# Shaping an antibody interface against a YcfA family protein

The target, a bacterial YcfA family protein: MNWPSVKARQVLAALFRLGWVEIRQCGSHKTLARTGWPNYIWAFSDGDELGRKMLSRIAKHTGLTPEDL

The starting antibody Fv: VH: QVQLVQSGAEVKKPGASVKVSCKASGYSFTLSDIHWVRQAPGQGLEWMGRINPKYGYTKYAPRLQDRVTMTRDTSTSTVYMELSSLRSEDTAVYYCARELFSDDGSSWYWGQGTTVTVSS VL: DVVMTQSPLSLPVTLGQPASISCKSSQSLQSSMGTNALNWFQQRPGQSPRRLIYEASNRDSGVPDRFSGSGSGTDFTLKISRVEAEDVGVYYCMQSLQASYTFGQGTRLEIK

Predicted structure:
């Protein structure tokens, strides 16, 4: 996996481009939805730096690939 | 009650552009994407693209991406689809549609359709 | 691009009999979470389309239980257990796994 280190805001923007939408916000958490996928809870602050381990876990739940970043 | 109301029928000449509007009501405008789907006479459905009204992101079908532009106006809860360099094969009914999500799944809601006729 | 292929393209059915429509995709529609991003739509004559099935097998709200979806990966089926007159129309599968969605070419269901 060729994951760069990126800010959480950039990852969230990539998820929106993939077709994820924010359907609710509760405190610091966002509920994201996409047809064909279980809802996903986004709990990162925009400035958080996300490394390979975290990006791989996000990818499993969302369909994100390194090419989407 | 969720509604998507589209602008009226259009007749255009080849080479012109058309801009179809879709006004959303009965659900938060910004919470879900709005899609455009067209259907030529006697033909199947073709997905044209979508726009995220909250963030402004768009995704267009590759076949149309150099001719289609989708925009939104949050103050009027309206999205627009503009198709340029019209050809006779662009004659179709153009639908807007919206996928609304809940914890238990999603639903699709469709506009009434807008007939666009491109004739020389 | 994911190609969606439906068969048959024309499906005459006697009232009260079952109907079955196949949809095959050029790529697996199974997500990494195990769900299948396959949708079924119905379009009655002169009307806007309506979604019947999402995630391959889940009926949309208000869809009669005579409609069912099944399949996974690349092979999907829509079944109508007993066809009624109101079921006349064109049925489309649509994949929503990729960011660009694609429809199948449609199956026209007719009574007779």
């Amino acid at each position: 996996m060729n994951w760069p280190s990126v800010k959480a805001r950039q990852v969230l923007a990539a998820l929106f481009r993939l077709g994820w939408v924010e359907i609710r916000q509760c405190g610091s958490h966002k509920t994201l939805a996409r047809t064909g996928w279980p809802n996903y809870i986004w709990a990162f602050s925009d400035g958080d730096e996300l490394g390979r381990k975290m990006l791989s876990r996000i990818a499993k739940h969302t369909g994100l690939t390194p090419e989407d970043l | 009650q969720v509604q998507l109301v589209q602008s009226g029928a259009e007749v255009k000449k080849p080479g012109a552009s058309v801009k179809v509007s879709c006004k959303a009501s009965g659900y938060s405008f910004t919470l879900s994407d709005i899609h455009w789907v067209r259907q030529a006479p006697g033909q199947g459905l073709e997905w044209m693209g979508r726009i995220n009204p909250k963030y402004g992101y768009t995704k267009y079908a590759p076949r149309l991406q150099d001719r289609v532009t989708m925009t939104r106006d949050t103050s009027t809860s309206t999205v627009y689809m503009e198709l340029s360099s019209l050809r006779s094969e662009d004659t179709a009914v153009y639908y807007c549609a919206r996928e609304l999500f809940s914890d238990d799944g999603s639903s699709w809601y469709w506009g009434q359709g807008t007939t666009v006729t491109v004739s020389s | 691009d994911v190609v969606m292929t439906q068969s048959p393209l024309s499906l005459p059915v006697t009232l009260g009999q079952p109907a079955s429509i196949s949809c095959k995709s050029s790529q697996s529609l199974q997500s990494s979470m195990g769900t299948n991003a396959l949708n079924w739509f119905q379009q009655r004559p002169g009307q806007s389309p309506r979604r019947l099935i999402y995630e391959a097998s889940n009926r949309d709200s208000g869809v009669p239980d005579r409609f069912s979806g099944s399949g996974s990966g690349t092979d999907f089926t829509l079944k109508i257990s007993r066809v009624e007159a109101e079921d006349v129309g064109v049925y489309y599968c649509m994949q929503s796994l990729q960011a660009s969605y694609t429809f199948g070419q449609g199956t026209r269901l007719e009574i007779k």

The site runs from a target helix (A13, F16, R17, L18) through a short loop (G19, W20) into strands bearing V21 to R24, K30 and A33. It continues along the R34 to N39 loop and takes in K60 and H61 on another helix. Broadly, the heavy chain covers the first helix and the strands, while the light chain faces the longer loop and the other helix.

Antibody residues carry the prefix H: (heavy) or L: (light), target residues have none, and numbering is sequential along each chain. Every structure and outcome here is computed, with no laboratory measurement behind it. Each variant is built on, and compared with, the best design so far, called the reference.

## CDR-H3 and CDR-H2 along the strands

H:F101V, in CDR-H3, underperforms the starting design in silico. The phenylalanine lies against V21, I23, A33 and R34, a largely nonpolar patch. Valine is probably too short to span it, although the variant's binding pose is too uncertain to show this. H:F101 stays.

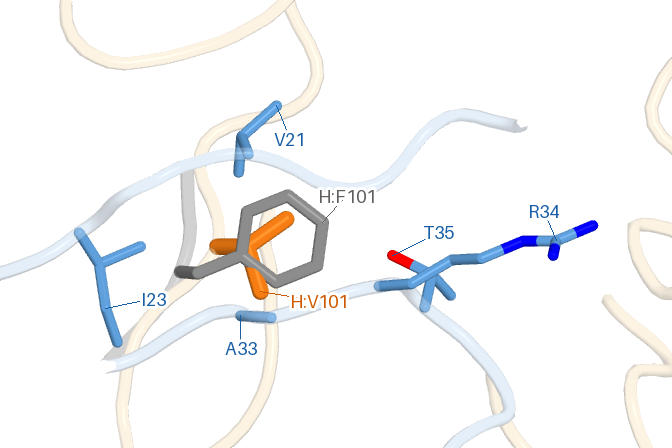
H:F101V beside V21, I23, A33, R34 and T35, with the old side chain gray, the new one orange and target residues blue. The close-ups each come from a single predicted structure, whose polar contacts are dashed; the description keeps to bonds found in a majority of the models.

H:N52D, in CDR-H2, gives a poorer predicted binder. The asparagine only grazes W20, and the aspartate variant cannot be placed reliably on the target. Since the two side chains are nearly the same shape, the added charge or the lost hydrogen bond donor is the likely cause. The reference is unchanged.

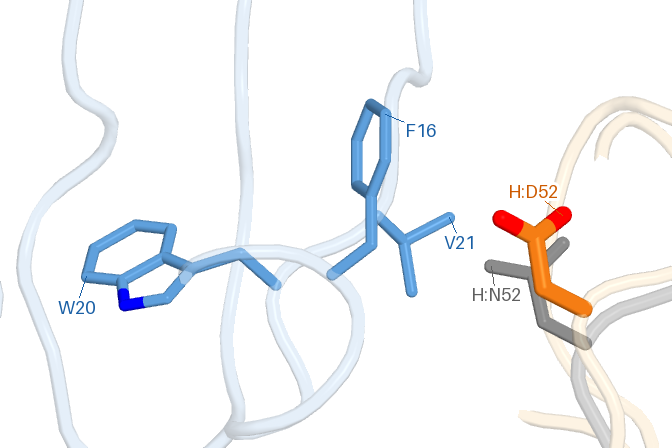
H:N52D near target residues F16, W20 and V21.

Together, H:F101W and H:S106K in CDR-H3 leave the prediction about level. Tryptophan still covers V21, I23 and A33, but not R34. Lysine finds no steady partner where serine brushed T35, and H:Y55 loses its hydrogen bond to E22. The patch seems to accept a larger ring, though the changes could be offsetting each other. Neither is kept.

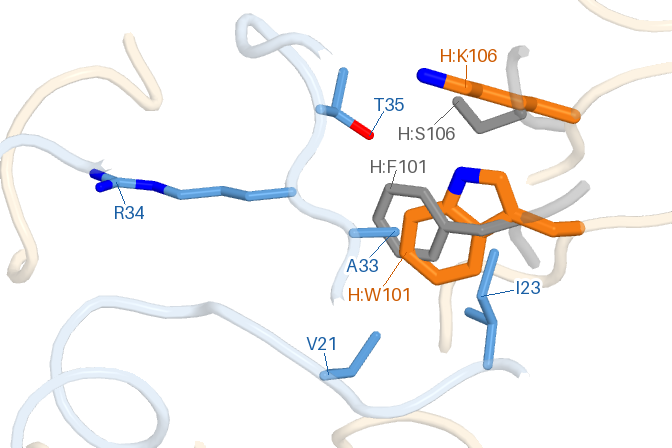
H:F101W and H:S106K with target residues V21, I23, A33, R34 and T35.

## Around the target's loops

L:L97Y, in CDR-L3, comes out ahead in the prediction. The backbone at this position keeps its hydrogen bond to R34, and the new ring rests against W37. Nearby, L:A37 meets W37, L:E55 meets P38, and L:S96 bonds to the backbone of T35. In exchange, L:M33 leaves W37, and the hydrogen bonds from H:Y55 to E22 and from L:S32 to the K60 backbone disappear. A closer fit around the loop plausibly outweighs these losses. This variant becomes the reference.

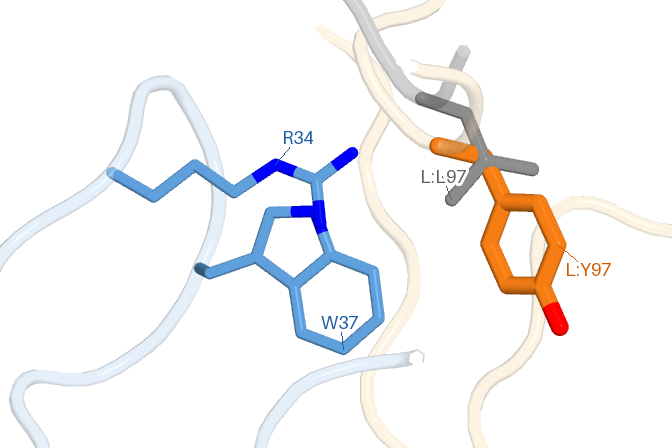
L:L97Y beside target residues R34 and W37.

H:D33N, in CDR-H1, outperforms that reference in silico by a wide margin. Aspartate only skims G19 and V21, whereas asparagine forms a hydrogen bond with the G19 backbone. A backbone carbonyl needs a donor, which an amide supplies and a charged carboxylate cannot, and this probably underlies the gain. The bonds from H:Y55 to E22 and from L:S32 to K60 also return, and L:M33 meets P38. Packing is lost between H:E99 and T35, L:A37 and W37, and L:E55 and P38. The change is carried forward.

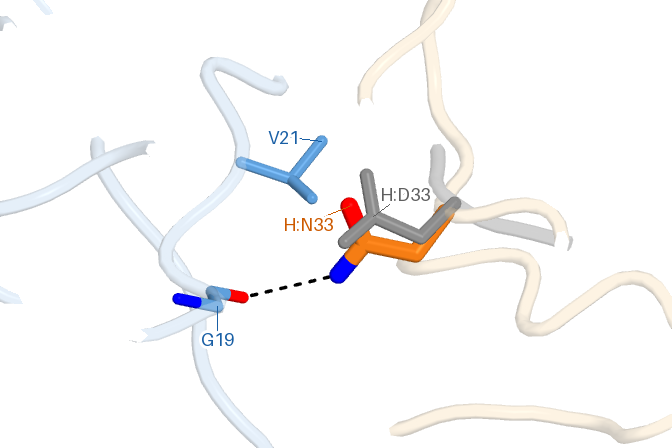
H:D33N beside target residues G19 and V21.

Combining H:D104Y in CDR-H3 with L:S31N in CDR-L1 is expected to enhance affinity. L:N31 retains the serine's contact with W37 and adds a hydrogen bond to the G36 backbone. L:T35 settles against G36, as H:K54 and H:Y55 do against E22. Neither residue at H:104 holds a steady contact with the target. The new bond is a tempting explanation, but no variant separates the two changes, so the credit belongs to the pair. Both enter the reference.

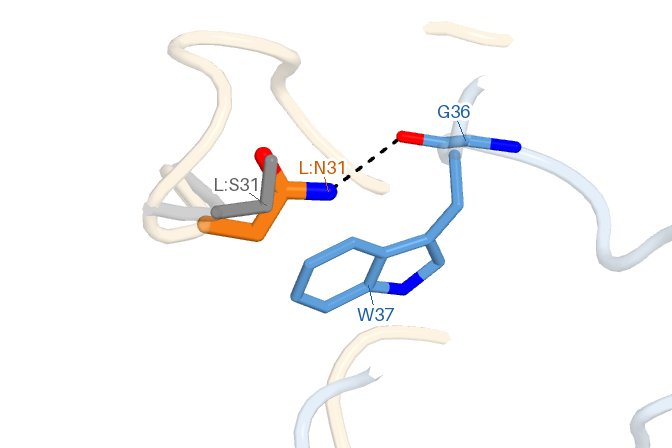
L:S31N beside target residues G36 and W37.

H:N33H comes out behind in the prediction. Histidine lies against G19 and V21 but does not reproduce the asparagine's bond to the backbone. H:R50 also loses contact with G19, and H:S106 loses a hydrogen bond that it makes to T35 in the reference. Histidine can be a donor, so the difficulty may be the bulk and geometry of its ring. H:N33 is retained.

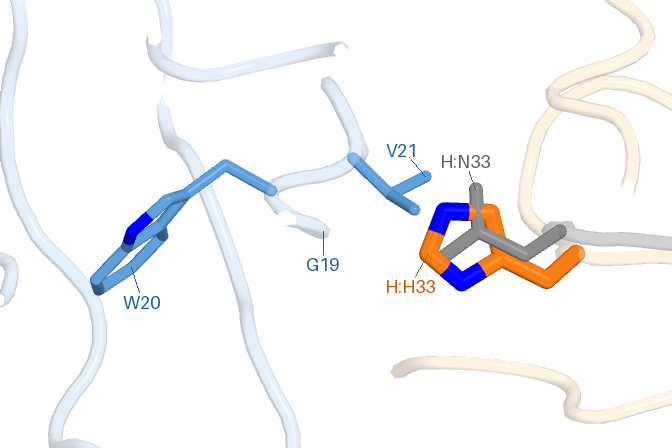
H:N33H with target residues G19, W20 and V21.

## Across the heavy chain's footprint and CDR-L3

The CDR-H3 pair H:E99I and H:D103E is expected to reduce affinity. Isoleucine cannot make the glutamate's hydrogen bond to T35 and hardly reaches that residue. At H:103 the charge is conserved, yet the longer side chain loses the salt bridge to R24. Hydrogen bonds from H:S106 to T35 and from L:E55 to the G36 backbone go as well. The lost polar contacts probably matter, but either change could be responsible, and both are dropped.

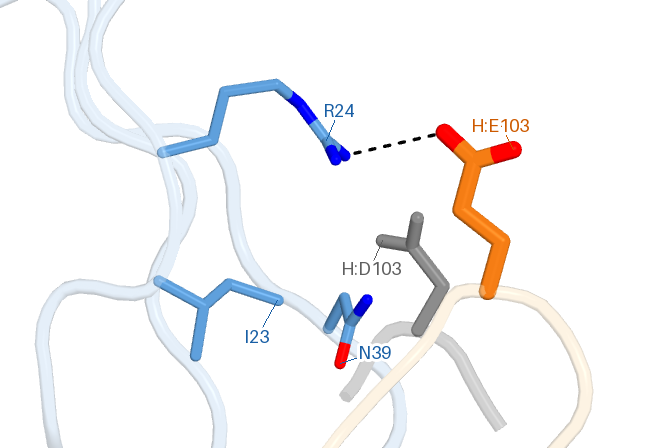
H:D103E near target residues I23, R24 and N39.

H:L31P, in CDR-H1, performs about as well as the reference in silico. Proline touches I23 as leucine does, and the only loss is the packing of H:K54 against E22. This contact apparently does not need a long side chain. The reference keeps leucine.

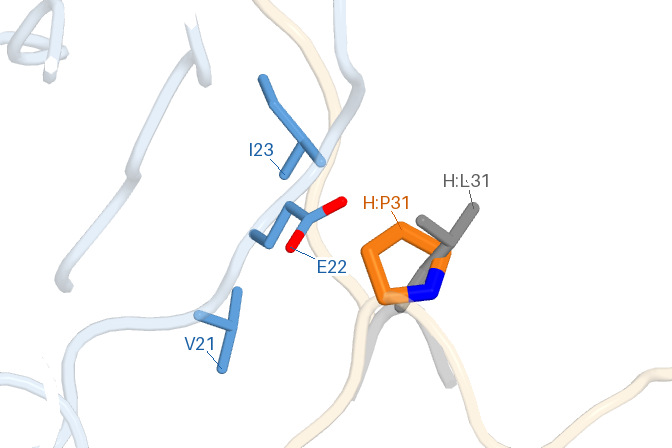
H:L31P beside target residues V21, E22 and I23.

With L:Y97H, the Fv is a poorer predicted binder. The hydrogen bond from this position's backbone to R34 gives way to a glancing contact, L:A99 leaves L18, and H:S106 no longer bonds to T35. Because a side chain change disturbs a backbone bond, tyrosine may be helping to hold CDR-L3 in place. It is kept.

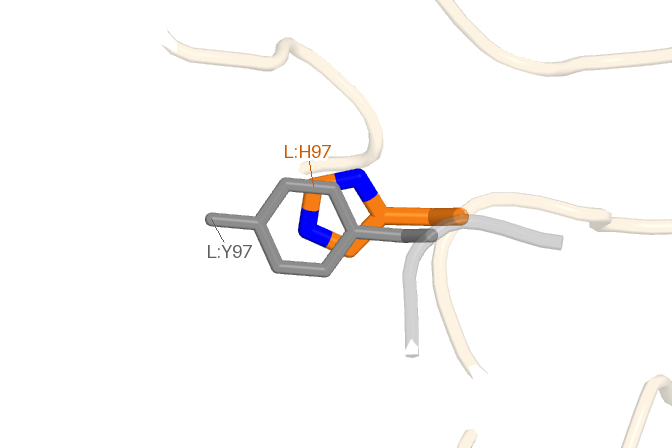
The L:Y97H change, with no target residue near enough to draw.

H:Y55L, in CDR-H2, underperforms in silico. Tyrosine both lies against F16 and E22 and forms a hydrogen bond to E22, while leucine preserves only the F16 contact. Its neighbors loosen too: H:R50, H:K54 and H:Y57 lose packing with G19, E22 and A13, respectively. New contacts at T35 and K60 apparently do not compensate, and the change is set aside.

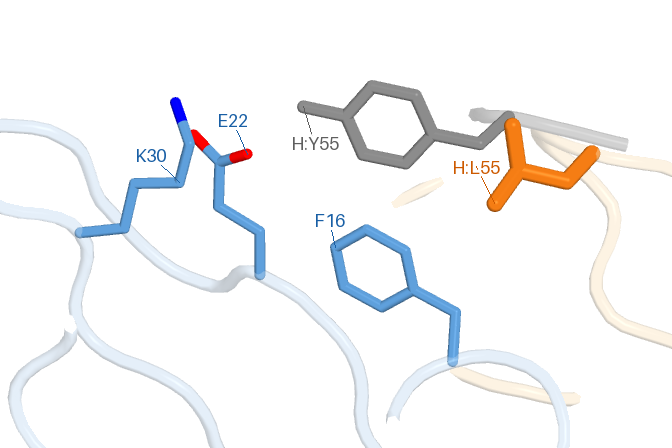
H:Y55L with target residues F16, E22 and K30.

L:Y97N falls behind the reference in the prediction. Like histidine, asparagine loses the backbone hydrogen bond to R34, and the bond from H:S106 to T35 again disappears. Packing around E22 thins, although H:N33 gains contact with V21. The result fits the idea that this position benefits from a large ring more than from polarity alone. L:Y97 remains.

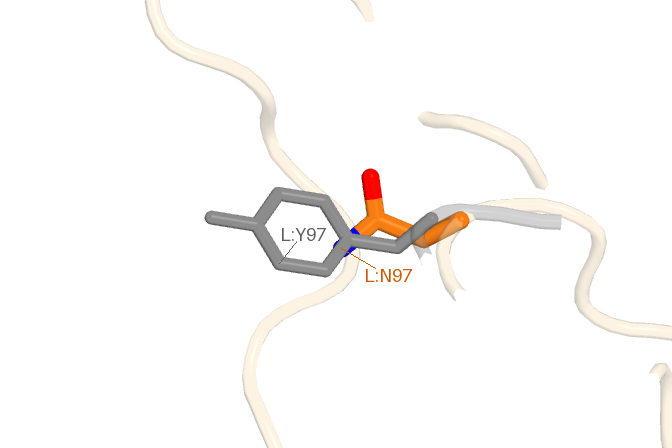
The L:Y97N change, with no target residue within drawing range.

H:L31N makes no clear difference to the prediction. Asparagine takes over the contact with I23, and H:K54 again loses its packing against E22. With leucine, proline and asparagine faring alike, H:31 appears to be a tolerant position. The reference stands.

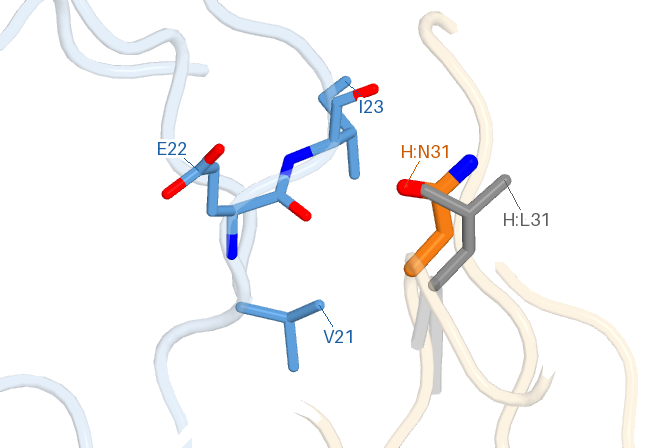
H:L31N beside target residues V21, E22 and I23.

H:N33I is expected to reduce affinity. Isoleucine rests on V21, but its side chain has no donor for the G19 backbone. H:R50 leaves G19, L:A99 leaves L18, and L:Y97 loses its bond to R34, which suggests that the branched side chain also disturbs how the Fv sits. The change is not adopted.

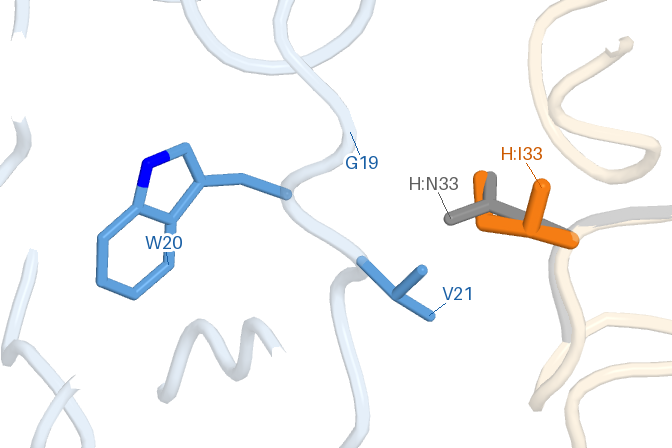
H:N33I with target residues G19, W20 and V21.

H:Y55I yields a poorer predicted binder. As with leucine, contact with F16 survives, while both the packing and the hydrogen bond with E22 vanish. H:R50 and H:K54 again lose packing, and H:S106 loses its bond to T35. The two aliphatic replacements together imply that hydrophobic contact with F16 is not enough, and tyrosine stays.

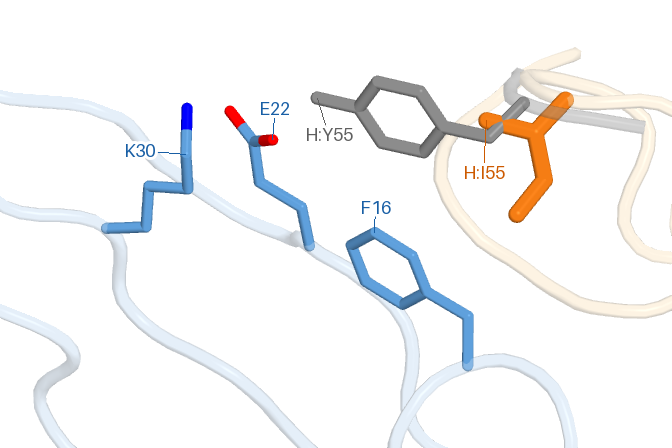
H:Y55I with target residues F16, E22 and K30.

H:N33M underperforms the reference in silico. Flexible methionine fits against G19 and V21 without altering contacts elsewhere, but the hydrogen bond to G19 is gone. This is the cleanest sign that nonpolar packing does not substitute for that bond. Asparagine remains.

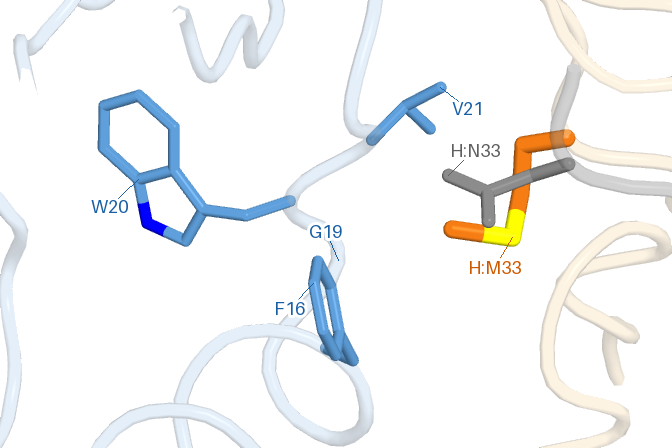
H:N33M among target residues F16, G19, W20 and V21.

## Within CDR-L1 and CDR-H2

L:T35R, in CDR-L1, comes out about even in the prediction. Arginine gives up the threonine's hydrogen bond to the G36 backbone but stays against G36 and extends to P38. L:S32 gains packing with K60, while H:K54 loses it with E22. The gains and losses may simply cancel, and threonine is retained.

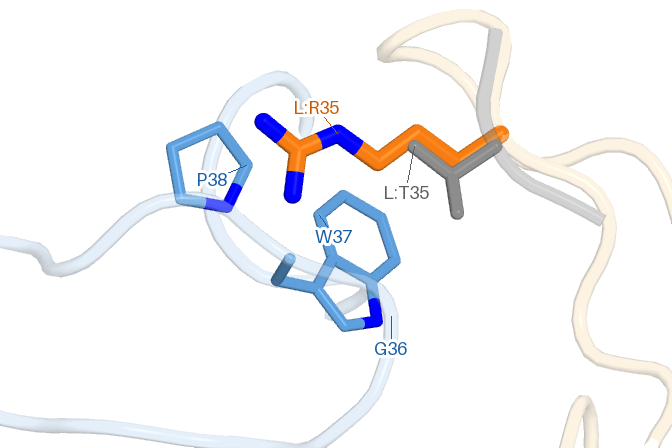
L:T35R beside target residues G36, W37 and P38.

H:P53A, in CDR-H2, gives a better predicted binder. Neither proline nor alanine makes steady contact with the target, so the contacts do not explain the result. One possibility is that removing proline's backbone constraint lets the neighboring H:N52, H:K54 and H:Y55 sit more comfortably. The change joins the reference.

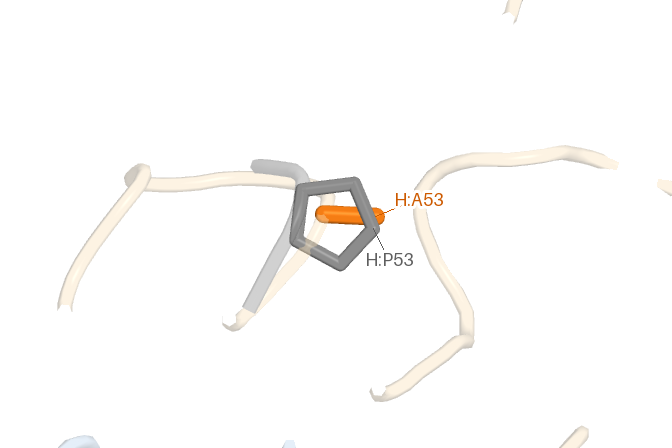
The H:P53A change, with no target residue close enough to show.

## The interface as a whole

The best design of the series carries H:D33N, H:P53A, H:D104Y, L:S31N and L:L97Y. It far outperforms the starting Fv in silico, and its interface is predicted with confidence.

Its sequence: VH: QVQLVQSGAEVKKPGASVKVSCKASGYSFTLSNIHWVRQAPGQGLEWMGRINAKYGYTKYAPRLQDRVTMTRDTSTSTVYMELSSLRSEDTAVYYCARELFSDYGSSWYWGQGTTVTVSS VL: DVVMTQSPLSLPVTLGQPASISCKSSQSLQNSMGTNALNWFQQRPGQSPRRLIYEASNRDSGVPDRFSGSGSGTDFTLKISRVEAEDVGVYYCMQSYQASYTFGQGTRLEIK

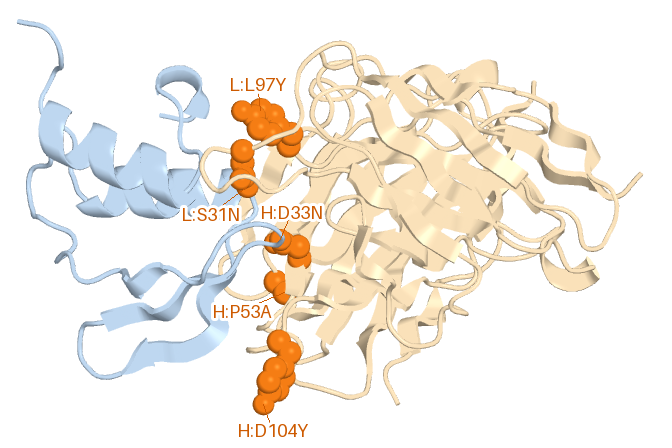
The whole final complex, with the target pale blue, the binder pale orange and the side chains that differ from the start as orange spheres.

The predictions favor a binder that offers well-placed hydrogen bonds to the target's exposed backbone. The clearest case is asparagine at H:33, facing G19. In the final model, H:N52 likewise bonds to the backbone of W20, H:R50 to that of R17 and L18, and L:N31 to that of G36.

They also favor aromatic side chains at H:101, over the patch around V21 and A33, at H:55, where tyrosine covers F16 and bonds to E22 and K30, and at L:97, where tyrosine appears to support CDR-L3 beside R34. The acidic pair H:E99 and H:D103, which engage T35 and R24, is worth preserving, although the two were only changed together. Alanine is preferred to proline at H:53, while H:31 and L:35 leave room for variation.

The predictions argue against aspartate at H:33 or H:52, bulkier or nonpolar residues at H:33, aliphatic replacements for the rings at H:55 and H:101, and smaller polar residues at L:97.